Engineer: The target is the mitochondrial serine/threonine-protein phosphatase PGAM5: MRDPKSLVKPMKPDNESNQNTYHEQLINKTAKATRHIILIRHGQYNVEAKTDADGTLTNLGRQQAEATGKRLQELGFPYTLLVHSTMTRAQETAKIIEKSLKNIKVKCDPILNEGSPIQPEPPSSNWKPEVNYYRDGPRIEAAFRKYFHRADFSQKNDSYTILVCHANVIRYFVCRALQFPPKSWLRLSLNHASITWVTIYPDGIVKLWVFGESGHMKPQLIS

The starting nanobody, numbered sequentially, is: DVQLVESGGGLVHPGGSLRLSCAASGRTSGLYLTGWFRQAPGKDREFVAAISRDEGDRYYADSVQGRFTISRDNDKNSVYLQMNSLKPEDTAVYYCAAGDEFDLGSVGARFDYWGRGTQVTVSS

Predicted starting complex, target first:
């Protein structure tokens, strides 16, 4: 089981100092701030698309994203950053949510793109070639480490980061963050445009407040 | 190999309802989505609705959103399309289709398996 304090921000390997002890030095420093990570699954999209560019949101998907944007506005948290995957469906979802959250900084990051993180247990009925997990697994693990860490000692204020991404990566991030067996990711279910909220405290303890919340949507919008 | 059999088609007046069923048999493991396409005479086949096997994700074309509902019964290996508030424009042959993800987990579905179709006619 991971020591909560070891959940630290990854480091560039080529700094001028002694790289072998830098990770240990970070673990020993006291964080002061809490990091909130709010994961949004993209809205429903054109499932018959043959290219990412054609994978635009449906009308229902746009309505779902609008409802989620309004819910985030109602919650009134001091959101500091929205990052979305570079896939079309996530970008469109993020643009709609951004309208409800004026003045939020927006970035894109392909590390958040969808993929196959690890062979699930129980096995998926949607069989995948082993190469999918080899291709995507290291990237998705790197994405987890990039975003899910306790605050750096220099961060003075709590932060609320919104990640607009995809079902499989969200499932995997939650399993990894809470230290559930990573293979359990497919046992979690979440609707389009749903809200998942994770908090990482200064001591590295992780808390899940809600997974896949869709209660802000009318039943006709849920998919 | 996978076999898909549709049922429930027929003739209905505008504003009416029909329920289509698609029973799947054979080697159904590995299928990501099962759903419905339709084709009116002289037109291209178009997507209607689909549901994912494991996650229960539902997908609807804009033209049917709010009027059609897709569901599944895993015990019977069946997918259903409840069609309400039917319009003359819904007249078509409805095909059950199933398939795997199109691009290694990143984009839509590749629908490789198709039923023979069932006629739905909406006419006054």
């Amino acid at each position: 089981m991971r020591d909560p304090k070891s959940l630290v921000k990854p480091m560039k390997p080529d700094n001028e100092s002694n790289q072998n002890t830098y990770h240990e030095q970070l673990i020993n420093k006291t964080a002061k701030a809490t990091r909130h990570i709010i994961l949004i699954r993209h809205g429903q999209y054109n499932v018959e698309a043959k290219t990412d560019a054609d994978g635009t949101l449906t009308n229902l998907g746009r309505q779902q994203a609008e409802a989620t944007g309004k819910r985030l506005q109602e919650l009134g948290f001091p959101y500091t950053l929205l990052v979305h995957s570079t896939m079309t469906r996530a970008q469109e979802t993020a643009k709609i949510i951004e309208k409800s959250l004026k003045n939020i900084k927006v970035k894109c990051d392909p590390i958040l793109n969808e993929g196959s993180p690890i062979q699930p247990e129980p096995p998926s009925s949607n069989w995948k070639p082993e190469v999918n997990y080899y291709r995507d697994g290291p990237r998705i693990e790197a994405a987890f480490r990039k975003y899910f860490h306790r605050a750096d000692f220099s961060q003075k204020n709590d932060s609320y980061t919104i990640l607009v991404c995809h079902a499989n990566v969200i499932r995997y991030f939650v399993c990894r963050a809470l230290q559930f067996p990573p293979k359990s990711w497919l046992r979690l279910s979440l609707n389009h445009a749903s809200i998942t909220w994770v908090t990482i405290y200064p001591d590295g303890i992780v808390k899940l407040w809600v997974f896949g919340e869709s209660g802000h949507m009318k039943p006709q919008l849920i998919s | 190999d996978v076999q898909l059999v549709e049922s429930g088609g027929g003739l209905v007046h505008p504003g009416g309802s029909l329920r289509l069923s698609c029973a799947a048999s054979g080697r159904t493991s590995g299928l990501y989505l099962t759903g419905w396409f339709r084709q009116a005479p002289g037109k291209d086949r178009e997507f209607v609705a689909a549901i994912s096997r494991d996650e229960g994700d539902r997908y609807y074309a804009d033209s049917v959103q709010g009027r059609f509902t897709i569901s599944r019964d895993n015990d019977k290996n069946s997918v259903y399309l409840q069609m309400n508030s039917l319009k003359p424009e819904d007249t078509a042959v409805y095909y059950c289709a199933a398939g795997d993800e199109f691009d290694l987990g990143s984009v839509g579905a590749r629908f490789d398996y198709w039923g023979r179709g069932t006629q739905v006619t909406v006419s006054s």

Analyst: All structures and binding effects here are computed predictions, not measurements.

Engineer: Is Y32L with Y59S and D100N predicted to be a favourable change for binding?

Analyst: No, strongly unfavourable, so the starting design remains the baseline. There, binder Tyr59 lies against target Gln44, Tyr45, Val47 and His192, binder Tyr32 meets target Asn126, and binder Asp100 grazes target Trp127. The variant cannot be placed reliably. Losing the broad aromatic surface at 59 is a plausible cause, but the mutations are not separated.

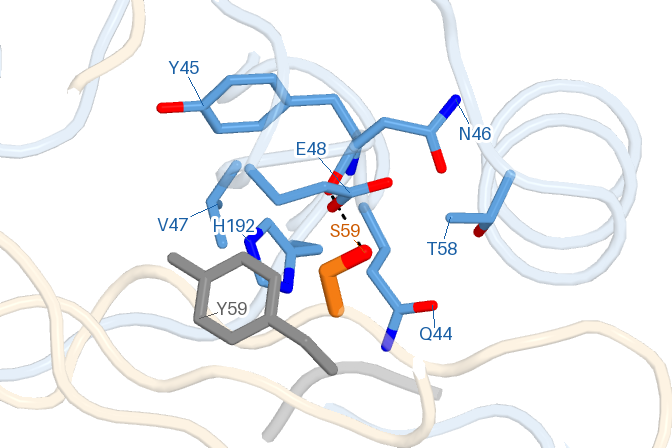
Y59S near target Gln44, Tyr45, Val47 and His192, with the old side chain gray, the new one orange and target residues blue. Each close-up shows one of several predicted models, with close polar atoms joined by dashes; the description keeps to bonds found in a majority of the models.

Engineer: Does the variant with E101G and G105D gain or lose predicted affinity?

Analyst: It gains, and becomes the baseline. In CDR3, Gly101 gives up the glutamate's salt bridge to target Lys128, while position 105 trades a faint contact with target Glu114 for one with Met87. These contacts do not explain the gain.

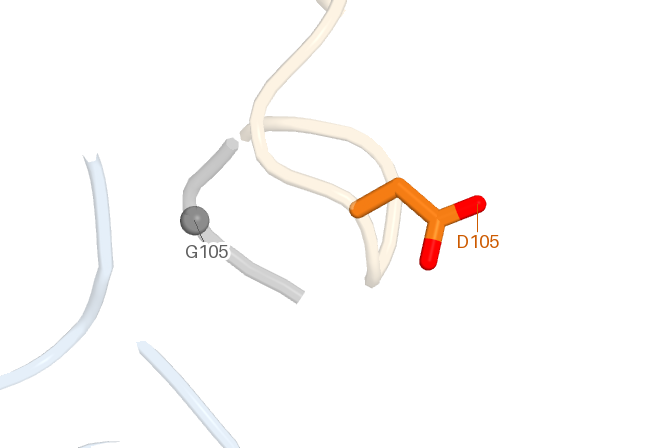
G105D, with the old binder laid onto the new pose and no target residue close enough to draw.

Engineer: Is modelled binding diminished by D57S?

Analyst: No, it is enhanced, and Ser57 is kept. This CDR2 position swaps a salt bridge with target Arg41 for a hydrogen bond to it. Serine may satisfy the arginine without the cost of stripping water from a carboxylate. Elsewhere, binder Glu55 gains a backbone hydrogen bond to target Ser189, and binder Tyr60 and Asp62 engage target Leu60, although some packing on target Glu48 and Ala49 goes.

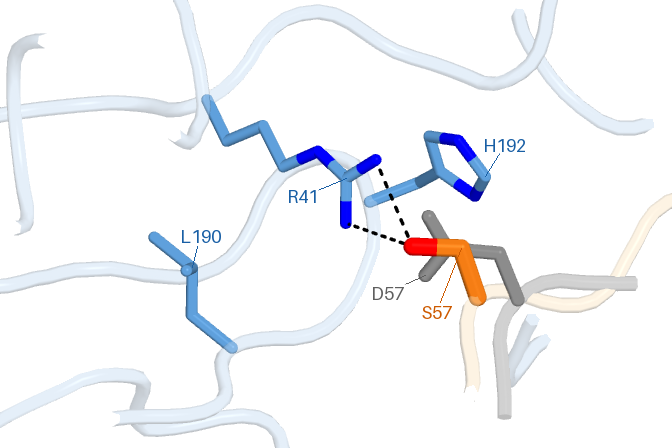
D57S beside target Arg41, Leu190 and His192.

Engineer: Could you say whether F102G, L104G and V107I together are favourable?

Analyst: No, they are predicted to be unfavourable, and the baseline stands. In CDR3, Gly102 loses the phenylalanine's packing against target Tyr45. Binder Val107 rests on target Thr51, whereas isoleucine only brushes Ala49 and Lys50. Binder position 104 has marginal contacts either way. Looser CDR3 packing may be responsible, though framework contacts also shift.

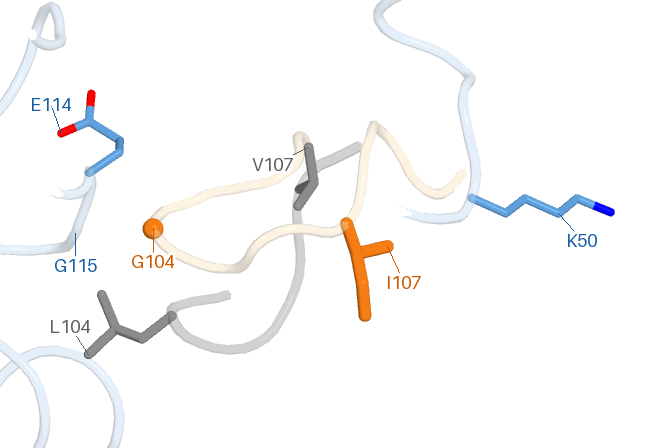
L104G and V107I near target Lys50, Glu114 and Gly115, with the old binder laid onto the new pose.

Engineer: Tell me whether A109W gains or loses affinity.

Analyst: It loses a great deal of predicted affinity and is dropped. Ala109 in CDR3 makes a backbone-to-backbone hydrogen bond with target Val47. Tryptophan instead packs against that valine and hydrogen-bonds to target Tyr45, while binder Asp54 loses its bonds to target Ser124 and Ser125. The bulky ring probably disturbs a close backbone fit and shifts the binder.

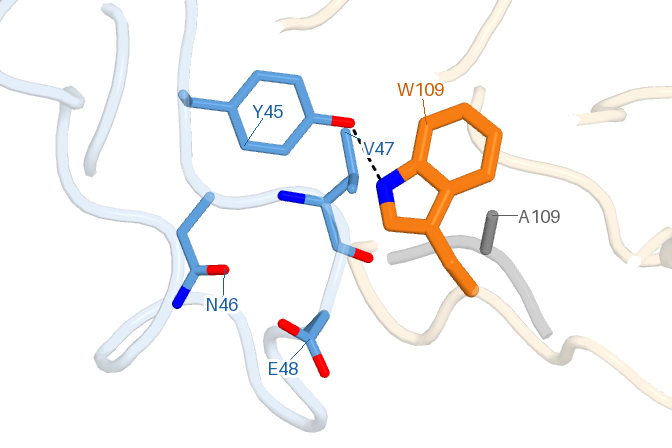
A109W beside target Tyr45, Asn46, Val47 and Glu48.

Engineer: Is binding diminished with E55L, D100E and L104G?

Analyst: No, predicted binding is enhanced, and all three join the baseline. Leu55 in CDR2 gives up a salt bridge with target Arg171 and a backbone hydrogen bond to Ser189, but packs against both residues. Arginine's aliphatic stem can suit a hydrophobic neighbour. Binder position 100 loses its backbone bond to target Asn126 and grazes Lys128, while binder Gly104 makes only glancing contacts. No single mutation can take the credit, and L104G also appears in an earlier losing combination.

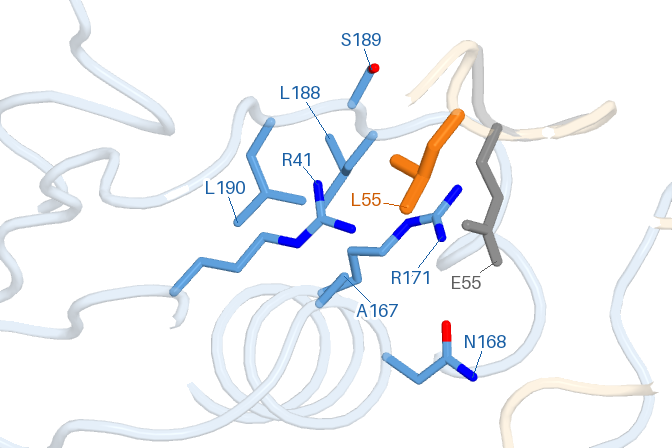
E55L among target Arg171, Leu188, Ser189 and Leu190.

Engineer: Is D54Y with D105H a favourable change?

Analyst: No, the prediction is very unfavourable, and neither is kept. In the baseline, CDR2's Asp54 forms a salt bridge with target Arg171 and lies against Leu186, while binder Asp105 sits near the like charge of target Asp136. The variant has no dependable pose. Histidine might ease that repulsion, so replacing the salt bridge with a bulky ring seems the likelier problem.

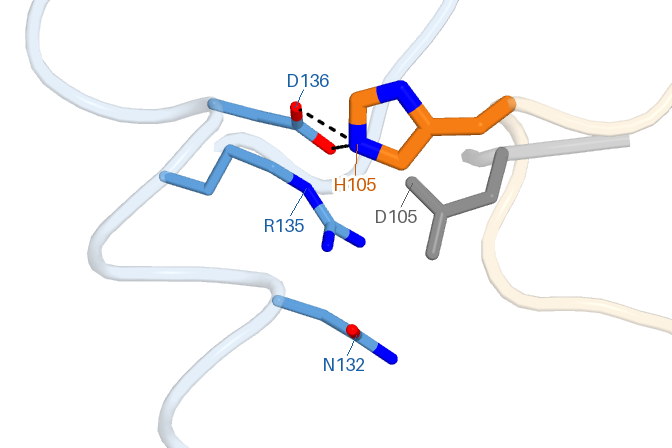
D105H near target Asn132, Arg135 and Asp136.

Engineer: Does G56N gain or lose affinity?

Analyst: Neither; computed affinity is about the same, so Gly56 stays. Neither residue at this CDR2 position holds a lasting contact with the target.

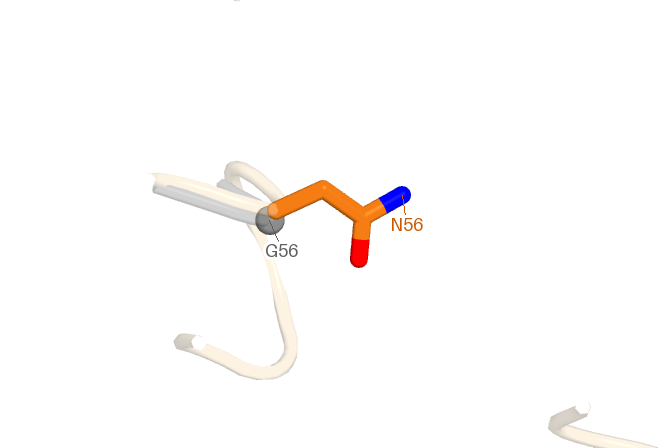
G56N, with no target residue near enough to draw.

Engineer: Is binding diminished by Y32Q, F102H and D105W?

Analyst: No, it is predicted to be essentially unchanged, and the baseline stays. Gln32 in CDR1 packs against target Trp127, where the tyrosine has no stable contact. Binder position 102 goes from brushing target Asn132 to a backbone hydrogen bond with Lys128. Binder Trp105 removes the like-charge pairing with target Asp136 and skims Met87 and Glu114. These apparent gains bring no net benefit.

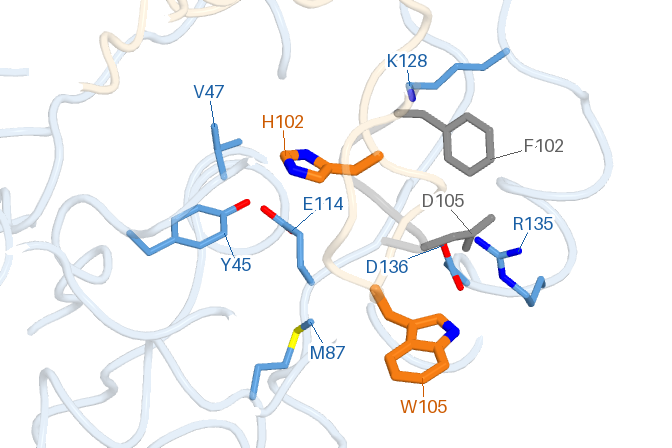
D105W and F102H near target Met87, Glu114, Lys128 and Asp136.

Engineer: Would R110K with D112A be favourable for binding?

Analyst: It is predicted to be neutral, neither favourable nor harmful, and is not carried forward. Both CDR3 positions lack persistent target contacts before and after, which fits that result.

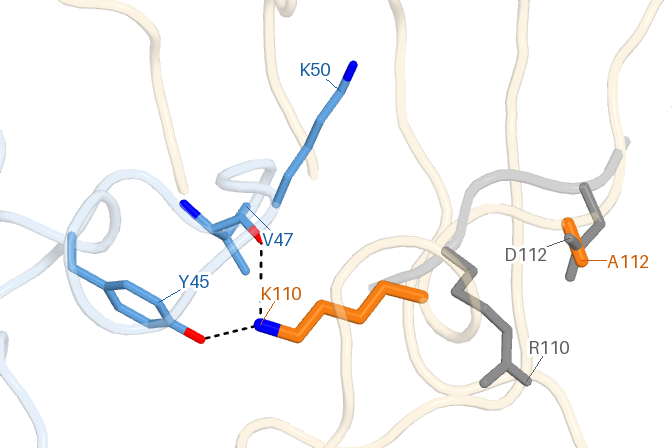
R110K and D112A, shown with target Tyr45, Val47 and Lys50.

Engineer: Tell me whether S57G gains or loses affinity.

Analyst: Its predicted affinity falls sharply, so Ser57 stays. Glycine loses the hydrogen bond to target Arg41, and binder Leu55 comes away from target Arg171. A new backbone bond from binder Asp105 to target Arg89 does not compensate. Since serine beats both aspartate and glycine, the site seems to favour a small, neutral hydrogen-bonding group. Glycine may also loosen the loop.

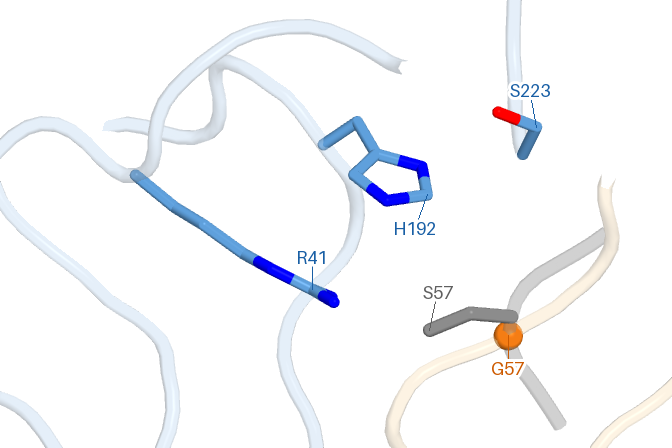
S57G near target Arg41, His192 and Ser223.

Engineer: Is binding diminished in the variant with G30S and G99R?

Analyst: Yes, modelled binding is greatly diminished, and the baseline holds. Position 30 in CDR1 stays in light contact with target Ser125, exchanging Asn126 for Trp127. In CDR3, Gly99 has no stable target contact, while arginine hydrogen-bonds to the backbone of target Val47. That does not explain the loss; perhaps one of the loops needs glycine's small size or flexibility.

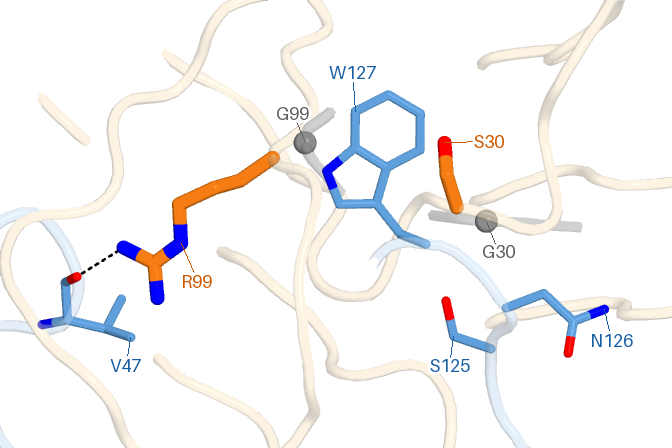
G30S and G99R with target Val47, Ser125, Asn126 and Trp127.

Engineer: Is G30S paired with G56N favourable?

Analyst: The prediction is neutral, and neither is adopted. Binder Ser30 grazes target Ser125 and Asn126 as glycine does, and binder position 56 still has no regular partner. With G56N neutral alone, G30S looks tolerated, which points to G99R as the likely cause of the previous round's loss.

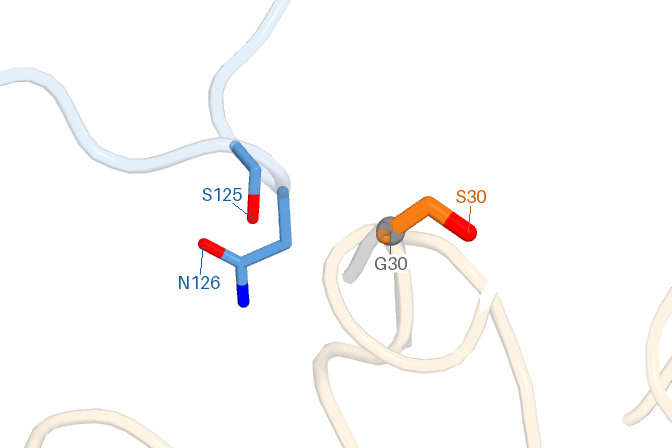
G30S beside target Ser125 and Asn126.

Engineer: Does the variant with R58S, Y59V and V107R gain or lose affinity?

Analyst: It is predicted to lose heavily, and the baseline remains. There, binder Arg58 hydrogen-bonds through its backbone to target Gln44 and Ser223, binder Tyr59 lies against target Tyr45, Val47 and His192, and binder Val107 sits on target Tyr45, Thr51 and Asp52. The variant's placement is too uncertain to describe new contacts. Both rounds replacing Tyr59 end this way, suggesting that its ring matters, though neither isolates it.

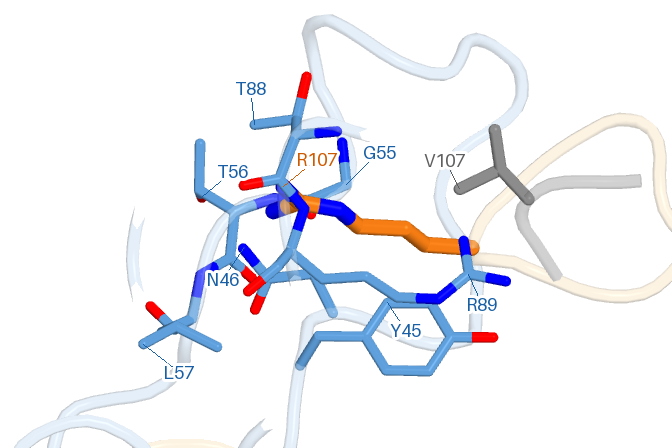
V107R near target Tyr45, Gly55, Thr88 and Arg89, with the variant laid onto the earlier design's pose.

Engineer: Which design is best overall?

Analyst: The one carrying E55L, D57S, D100E, E101G, L104G and G105D, which is predicted to bind far better than the start and has a confidently modelled interface: DVQLVESGGGLVHPGGSLRLSCAASGRTSGLYLTGWFRQAPGKDREFVAAISRDLGSRYYADSVQGRFTISRDNDKNSVYLQMNSLKPEDTAVYYCAAGEGFDGDSVGARFDYWGRGTQVTVSS

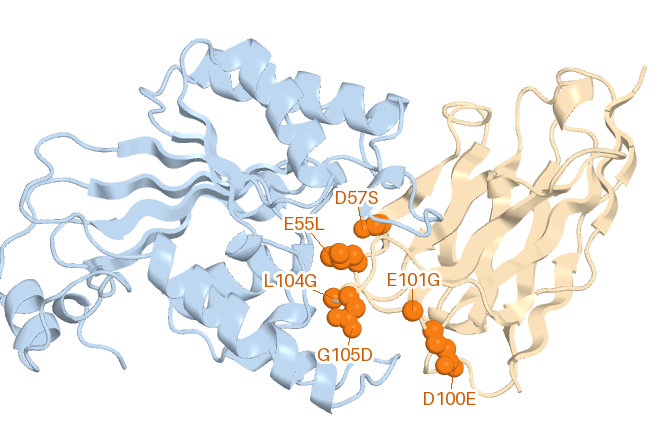
The final complex, with the target pale blue, the binder pale orange and side chains that differ from the start as orange spheres.

Engineer: What does this target want from a binder?

Analyst: The predictions favour a small, neutral polar residue at binder position 57, facing target Arg41, and a small residue at 109, whose backbone pairs with target Val47. Single mutations support both.

Less directly, they favour an acidic Asp54 and a hydrophobic Leu55 in the binder around target Arg171, an aromatic binder Tyr59 against target Tyr45, Val47 and His192, a compact binder Val107 by target Thr51, and glycine at binder position 99. Binder positions 30, 56, 110 and 112 tolerate the mutations tried.

In the binder, they disfavour bulk at 109, glycine at 57, and probably shrinking Tyr59 or enlarging Asp54 or Gly99. A salt bridge or an extra hydrogen bond is not in itself enough to improve predicted binding.